Side-chain substitutions in a nanobody against a nucleotidyl transferase domain

A tryptophan sits on a loop of the target, a polymerase nucleotidyl transferase domain-containing protein from Rhodospirillales. Around it lies a site formed from helices, strands and loops, with both nonpolar and acidic side chains. The binder is a nanobody of 122 residues.

Target sequence: MNHGLTPSHITIIADVLAPFALQIERVGLFGSRATGTQKPGSDIDLVLYGPLTEAMVDRLWTRFTESLLPVSVDVVAYALIQWPALQRHIDSTMLPLLSQQDLIRLGQKAA

Starting nanobody sequence: QVQLVESGGGLVQAGGSLRLSCAASGLNFSRYAMGWFRQAPGKEREFVAAINHRGTTEYADSVKGRFTISRDNSKNTQYLQMNSLKPEDTAVYYCAASRRRRINDLNSYAYWGQGTQVTVSS

Predicted starting complex, target first:
Amino acid sequence: MNHGLTPSHITIIADVLAPFALQIERVGLFGSRATGTQKPGSDIDLVLYGPLTEAMVDRLWTRFTESLLPVSVDVVAYALIQWPALQRHIDSTMLPLLSQQDLIRLGQKAA
Amino acid sequence: QVQLVESGGGLVQAGGSLRLSCAASGLNFSRYAMGWFRQAPGKEREFVAAINHRGTTEYADSVKGRFTISRDNSKNTQYLQMNSLKPEDTAVYYCAASRRRRINDLNSYAYWGQGTQVTVSS
Repeated sequence: MNHGLTPSHITIIADVLAPFALQIERVGLFGSRATGTQKPGSDIDLVLYGPLTEAMVDRLWTRFTESLLPVSVDVVAYALIQWPALQRHIDSTMLPLLSQQDLIRLGQKAA
Repeated sequence: QVQLVESGGGLVQAGGSLRLSCAASGLNFSRYAMGWFRQAPGKEREFVAAINHRGTTEYADSVKGRFTISRDNSKNTQYLQMNSLKPEDTAVYYCAASRRRRINDLNSYAYWGQGTQVTVSS
């Protein structure tokens, strides 16, 4: 499955997430990039696993908005989802992107 | 904790009106698209109306011209004005919130209210 993200895009994502690396157990893609149906301008739909709060998600939204990514990033914290069918949709389509170890390693590299 | 709380449901005769409200807490309301979905007994939950963070609206074809969605960011509240109600509008109405762009898609919404019953008698 080709999600259309370059190594540079993945590095930027990891940099944005790095301040919360200890709260992020793993990062997945869902939506069009997870199913290979994306267009060049499609959003990046990220699901974050771990004990994240809404305040952290709101902060990440700001950090992604200020980043150099050329497309919008939608962030969903799996633990905060209140709709079981969305959870099942993510579970059935999610494409793993980054582990916690990846975030720690890439965050150190970018520093 | 994110909470969405609907109010304003009830029993109304066909041709009547109701106004639903949804108060949100625990989120930065102005950054969210807000939606209304409904579910009648034995049916799938379906899109009714949504309003994005910029105020752009979308409606299901079955409610266009009769329902109006709005938001008041100073009160962290969205509203659904339902006019010319029909028995087929009978359902539980759910408030939902999302940051994603496809606001007519049920799977865009991570946060949901408990629902409010609307019953339209003939």

All structures and binding outcomes here are computed predictions, with no measurements behind them. Residues are numbered sequentially along each chain, without an antibody numbering scheme, and every substitution is in the binder. Each variant is built on and compared with the template, the best design so far, which is initially the starting nanobody.

The first variant, Y109F, removes the hydroxyl from Tyr109 in the binder's CDR3, a residue that only grazes the target's Trp83 and Leu86. It is predicted to underperform the template by a wide margin. No reliable binding pose emerges, and such slight contacts do not explain why.

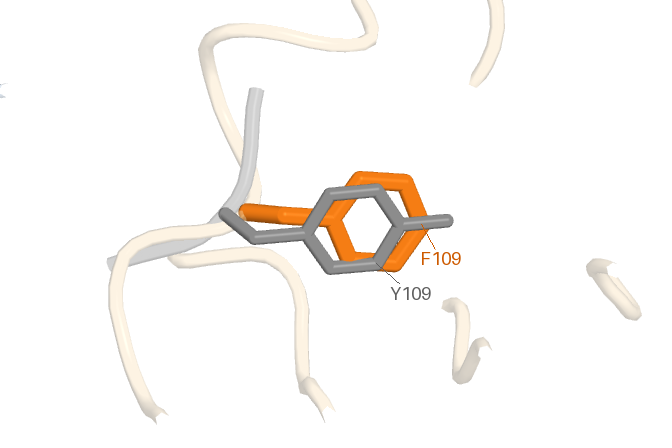
Y109F laid onto the template's pose, with the old side chain gray, the new one orange, and no target residue (blue in the close-ups) near enough to draw. Dashes in these pictures mark polar contacts in a single prediction; the text goes by what most predictions agree on, which may be fewer bonds.

R31H alters CDR1, where Arg31 forms a salt bridge and a hydrogen bond with the target's Asp58, packs against it and Trp61, and hydrogen-bonds to Thr62. With histidine, the binder likely ranks alongside the template, which is retained. His31 still hydrogen-bonds to Asp58 and touches Trp61, while the binder's Arg99 gains packing on the target's Val57 and Asp58. These contacts may offset the lost salt bridge.

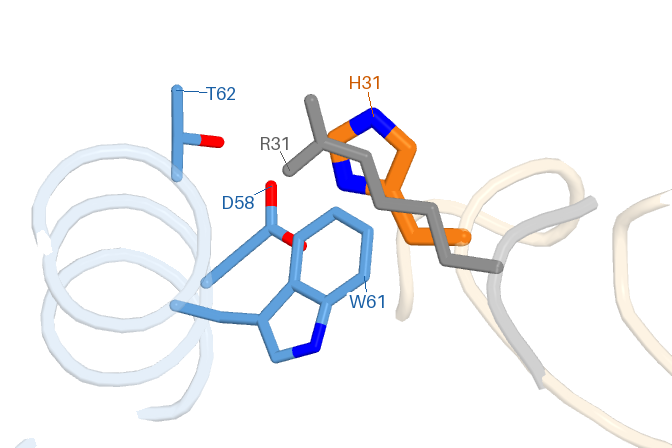
R31H with target residues Asp58, Trp61 and Thr62.

R31Q + A110D replaces the same arginine along with Ala110 of CDR3, whose backbone hydrogen-bonds to that of the target's Gln82. Relative to the template, this pair probably binds far worse. The complex has no dependable pose. Removing a positive charge and adding a negative one could be unfavorable near an acidic surface, but the two effects cannot be separated.

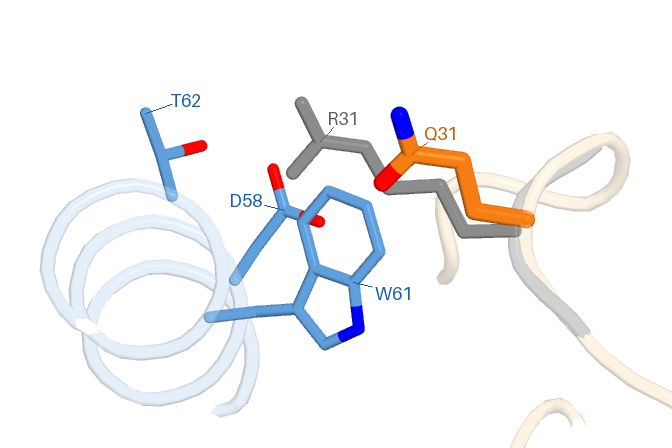
R31Q laid onto the template's pose, with target residues Asp58, Trp61 and Thr62.

Y109H puts a smaller, polar ring in place of the tyrosine that skirts the target's Trp83 and Leu86. The predicted binding outcome is a large loss, again without a credible pose. Since neither phenylalanine nor histidine serves, Tyr109 may help to hold CDR3 in shape, although its target contacts cannot establish this.

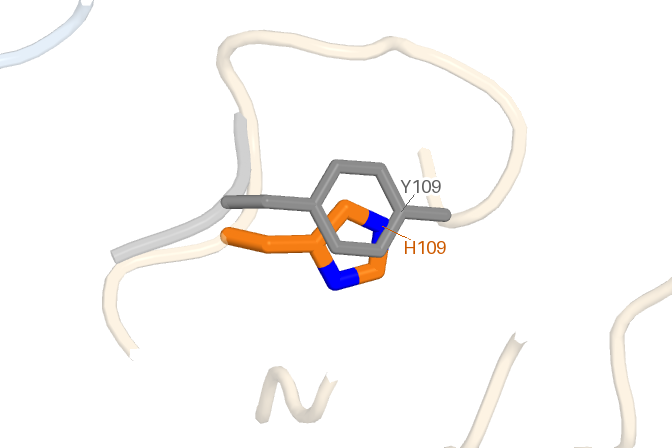
Y109H, with no target residue near enough to draw.

R99Q neutralizes Arg99 of CDR3, which forms salt bridges with the target's Glu54 and Asp58 and lies against Trp61. For binding, the substitution is predicted to be strongly detrimental. No pose can be assigned with confidence. Glutamine can donate hydrogen bonds, but presumably lacks the charge and reach needed to span these helical carboxylates.

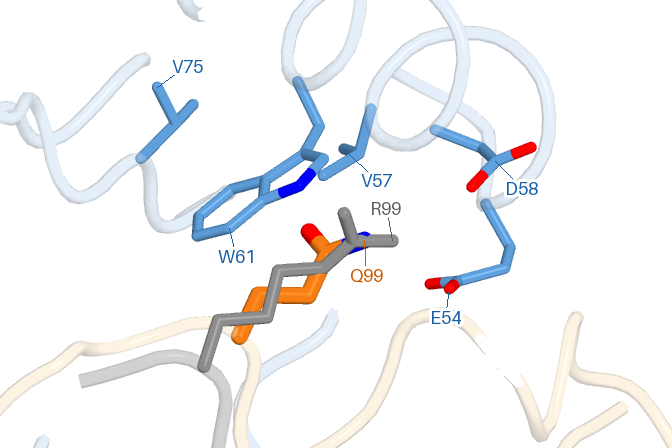
R99Q with target residues Glu54, Val57, Asp58, Trp61 and Val75.

R100Y changes the next arginine, which pairs with Asp45 and Asp74 on the target's strands and packs against Phe30 and Asp74. The variant is expected to fall far short of the template, and its placement on the target is uncertain. An aromatic ring might suit Phe30, but it offers the aspartates no countercharge.

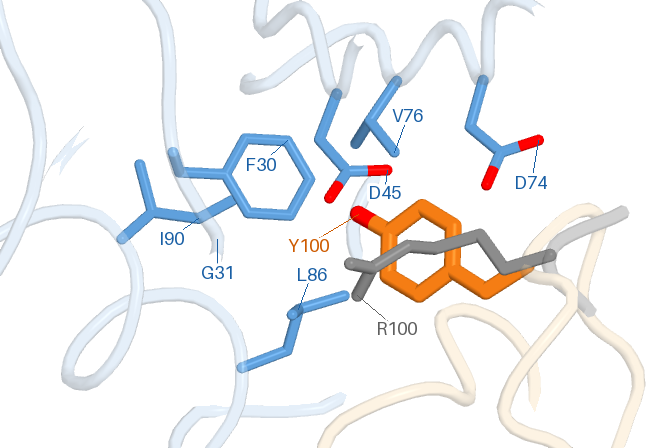
R100Y with target residues including Phe30, Asp45 and Asp74.

N28E + Y109G combines changes at two marginal contacts: Asn28 of CDR1 brushes the target's Asp58, and Tyr109 its Trp83 and Leu86. With both, the binder likely ranks far below the template. It finds no convincing pose. The earlier Tyr109 variants suggest that losing the tyrosine could suffice, though Glu28 might also repel Asp58.

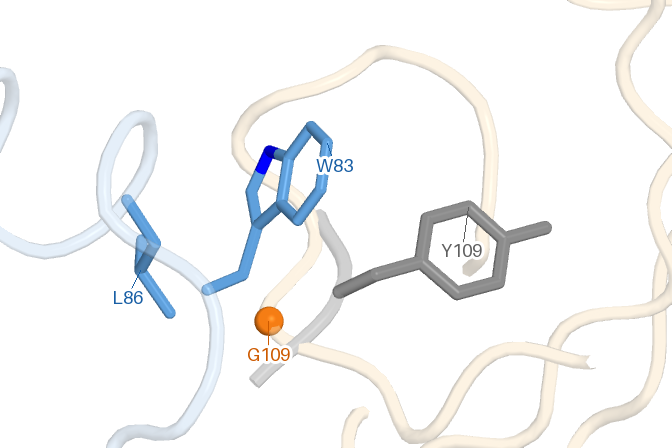
Y109G with target residues Trp83 and Leu86.

Y111D replaces Tyr111 of CDR3, which hydrogen-bonds to the target's Glu54 and rests against Glu54, Leu80 and Gln82. Compared with the template, it probably binds much more weakly. The pose is left unresolved. Aspartate gives up the ring's packing surface and would bring a negative charge toward Glu54, both plausible causes.

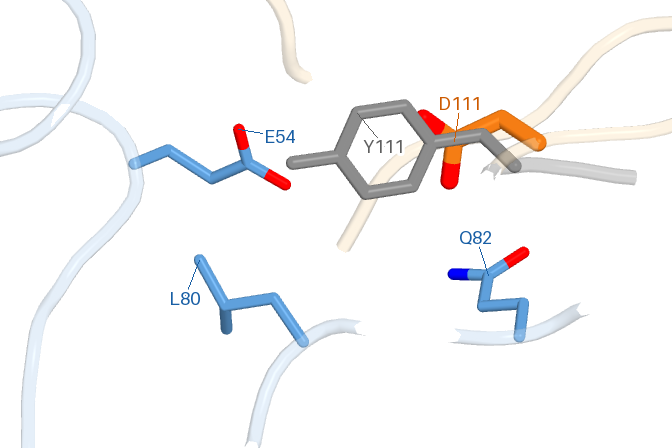
Y111D with target residues Glu54, Leu80 and Gln82.

N107L exchanges a polar CDR3 residue that makes only glancing contact with the target's Trp83, Ala85, Leu86 and His89. The computed binding outcome is a gain, and this variant becomes the template. Leu107 packs against Ala85 and His89, and the binder's Arg99 adds packing on the target's Asp58. Leucine probably covers this largely nonpolar helical patch better than an amide can.

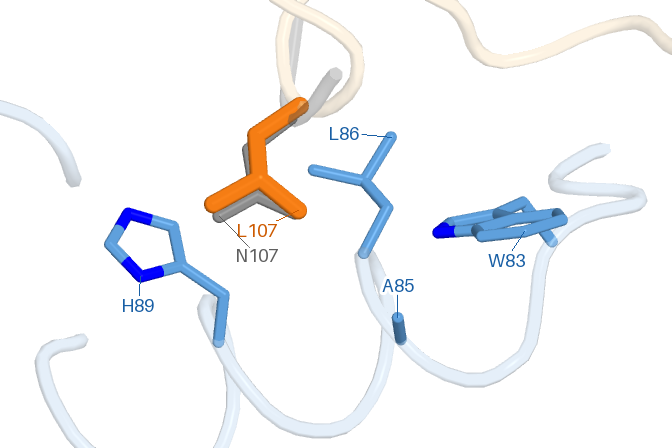
N107L with target residues Trp83, Ala85, Leu86 and His89.

R99L + A110G removes both the arginine that bridges the target's Glu54 and Asp58 and the methyl group of Ala110, which in this template touches the target's Ile81. The combination is predicted to be severely detrimental to binding. No trustworthy pose remains. Lost charge could account for this, as with R99Q, but glycine may also loosen the backbone pairing with the target's Gln82.

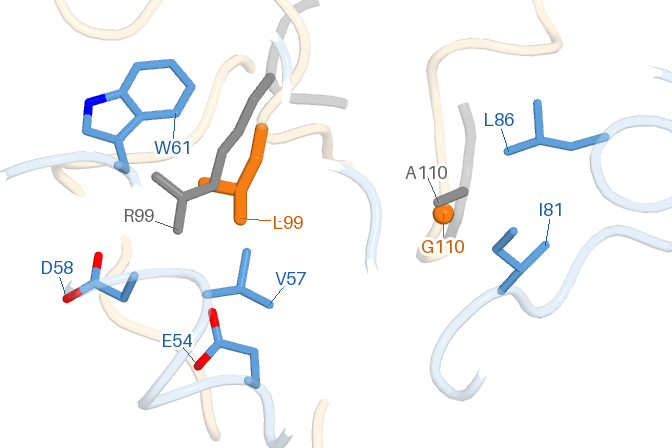
R99L + A110G with target residues including Glu54, Asp58, Trp61 and Ile81.

Y111F deletes only the hydroxyl through which Tyr111 hydrogen-bonds to the target's Glu54. It is predicted to underperform the template. Phe111 keeps the packing on Leu80 and Gln82 but loses contact with Glu54. The binder's Tyr32 and Arg101 gain packing on the target's Glu54 and Ser72, respectively, apparently too little to replace the hydroxyl's contribution.

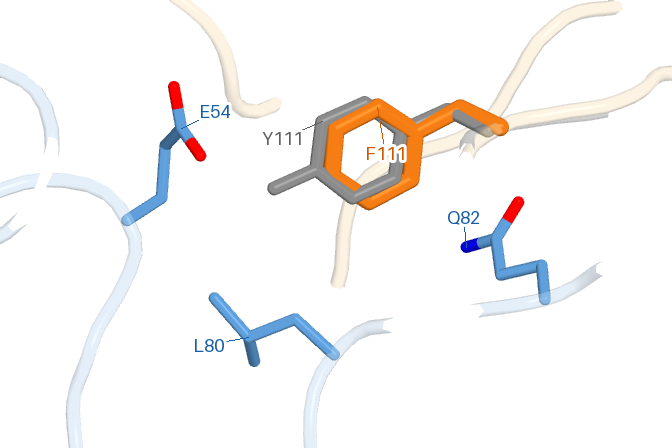
Y111F with target residues Glu54, Leu80 and Gln82.

Y32F + A110V removes another hydrogen bond to the target's Glu54, from Tyr32 of CDR1, and enlarges the alanine beside the target's Ile81 and Gln82. With this pair, the binder likely ranks above the template, and both substitutions are carried forward. Phe32 only brushes Glu54, whereas Val110 packs against the target's Val76 and Ile81 and preserves the backbone bond to Gln82. Better nonpolar filling is a plausible explanation, but neither substitution is tested alone.

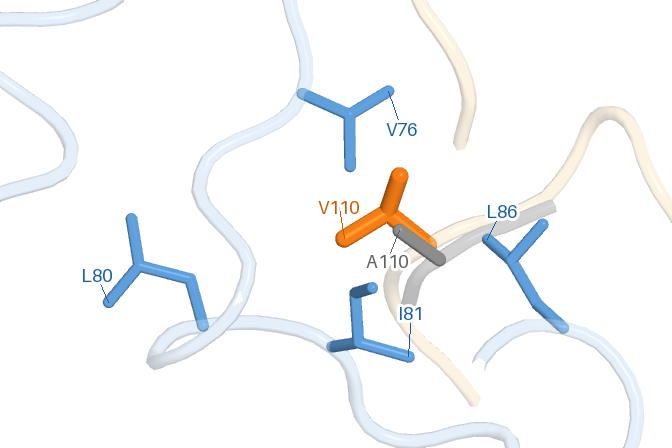
A110V with target residues Val76, Leu80, Ile81 and Leu86.

R99N + R100K changes the arginines that pair with the target's Glu54 and Asp58, and with its Asp45 and Asp74. Relative to the template, the variant probably binds far worse. Asn99 touches Trp61 and hydrogen-bonds to the backbone of the target's Val75, but forms no salt bridge. Lys100 pairs with Asp45 and merely packs on Asp74. The binder's Arg101 also loses its salt bridge to the target's Asp43, while its Asn28 gains a hydrogen bond and packing with Asp58. The depleted charge network is the likely cause, though each substitution's share is unknown.

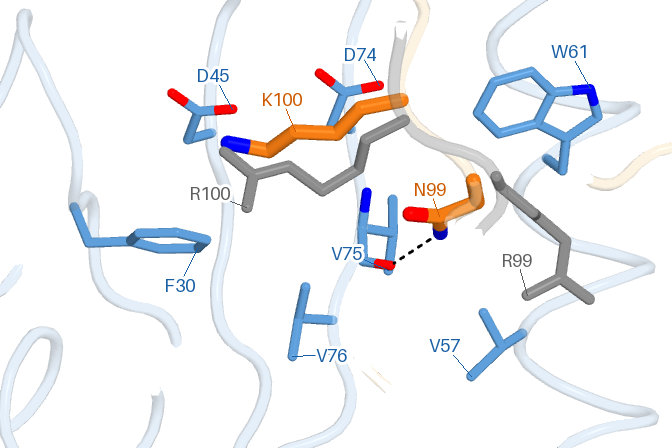
R99N + R100K with target residues including Asp45, Trp61, Asp74 and Val75.

R101M replaces Arg101 of CDR3, which forms a salt bridge with Asp43 and a hydrogen bond with Ser72, both on target loops. The expected result for binding is a loss. Met101 makes no persistent target contact, and the binder's Arg100 loses its packing on Phe30. Length without charge or hydrogen-bond donors seems insufficient here.

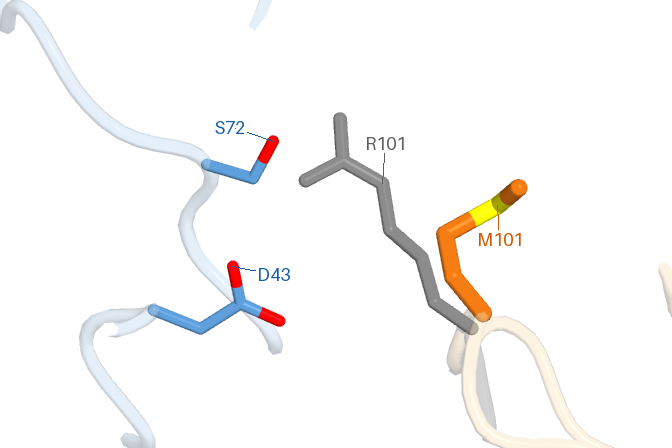
R101M with target residues Asp43 and Ser72.

L106P introduces proline into CDR3 where leucine lies against the target's Trp83. For binding, it is predicted to be beneficial, and it joins the template. Pro106 maintains the contact, and the binder's Leu107 now reaches Trp83 too. Proline stacks well on aromatic rings and may also restrain the loop in a favorable shape.

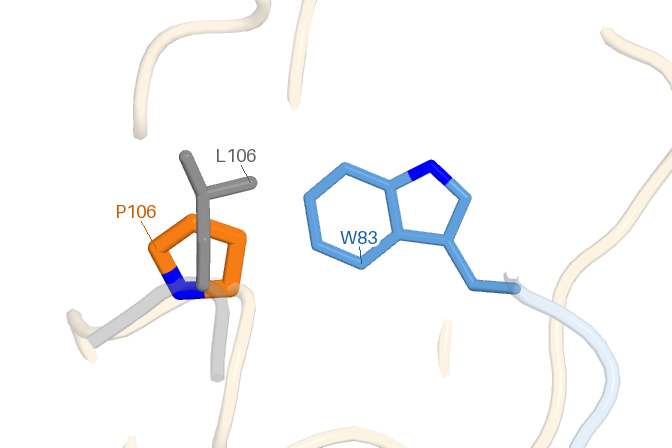
L106P with target residue Trp83.

Y111T places a short hydroxyl-bearing side chain where tyrosine meets the target's Glu54, Leu80 and Gln82. It is predicted to trail the template by a long way. Thr111 touches only Gln82. Together with the aspartate and phenylalanine variants, this suggests that the position needs both a ring for packing and a hydroxyl held far enough out to reach Glu54.

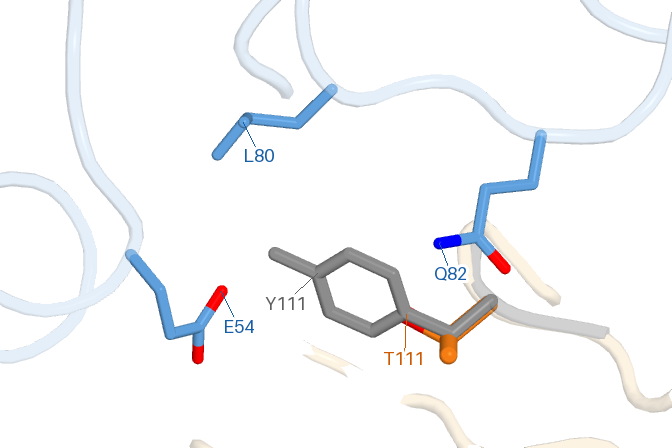
Y111T with target residues Glu54, Leu80 and Gln82.

E58N neutralizes the binder's Glu58, a CDR2 residue with no lasting target contact. The variant likely ranks level with the template and is not adopted. Asn58 makes no lasting contact either, consistent with a position outside the interface.

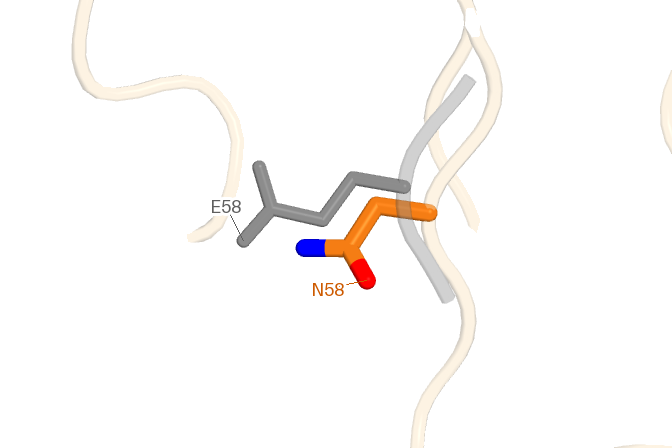
E58N, with no target residue near enough to draw.

N28H changes the CDR1 asparagine that lightly touches the target's Asp58. It probably binds about as well as the template, which stays unchanged. His28 is equally peripheral, and the binder's Arg31 loses its hydrogen bond to the target's Thr62 at no evident cost.

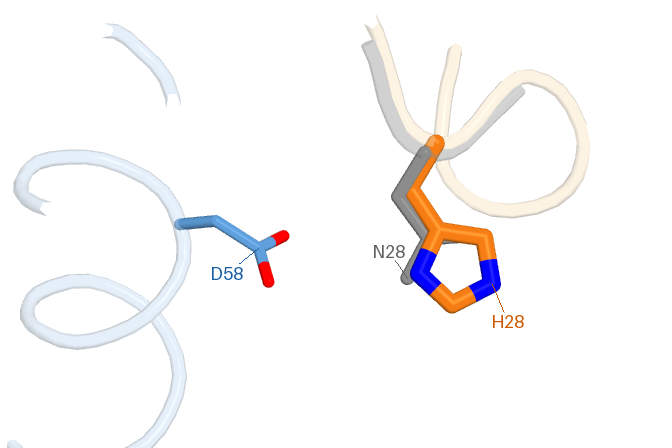
N28H with target residue Asp58.

The best design overall carries Y32F + L106P + N107L + A110V. It is predicted to bind far better than the starting nanobody, with a confidently modelled interface.

Final nanobody sequence: QVQLVESGGGLVQAGGSLRLSCAASGLNFSRFAMGWFRQAPGKEREFVAAINHRGTTEYADSVKGRFTISRDNSKNTQYLQMNSLKPEDTAVYYCAASRRRRINDPLSYVYWGQGTQVTVSS

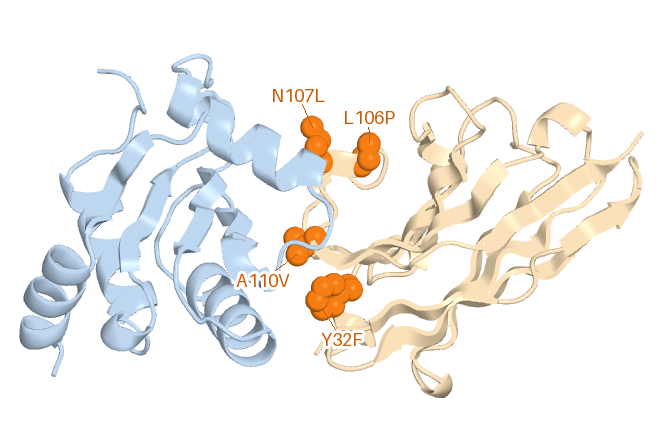
The final complex, with the target pale blue, the binder pale orange and the side chains that differ from the start shown as orange spheres.

The predictions favor a binder that answers the target's acidic residues with arginines in CDR3: Arg99 for Glu54 and Asp58, Arg100 for Asp45 and Asp74, and Arg101 for Asp43. They also favor tyrosine at binder position 111, with its ring on the target's Leu80 and Gln82 and its hydroxyl on Glu54. The nonpolar surface is best met by Pro106 against the target's Trp83, Leu107 across Trp83, Ala85, Leu86 and His89, and Val110, tested only together with Phe32, against Val76 and Ile81. In the final model, the backbones of binder residues 2, 110 and 112 hydrogen-bond to the target's Gln82, and the framework residues Arg45 and Trp112 add packing on Trp83.

Binder positions 28 and 31 tolerate histidine, and position 58 asparagine, with no predicted benefit. The predictions argue against neutralizing the CDR3 arginines, removing the ring or hydroxyl of Tyr111, or introducing acidic side chains at this interface. They also argue for keeping Tyr109, since every variant lacking it fares badly even though it scarcely touches the target.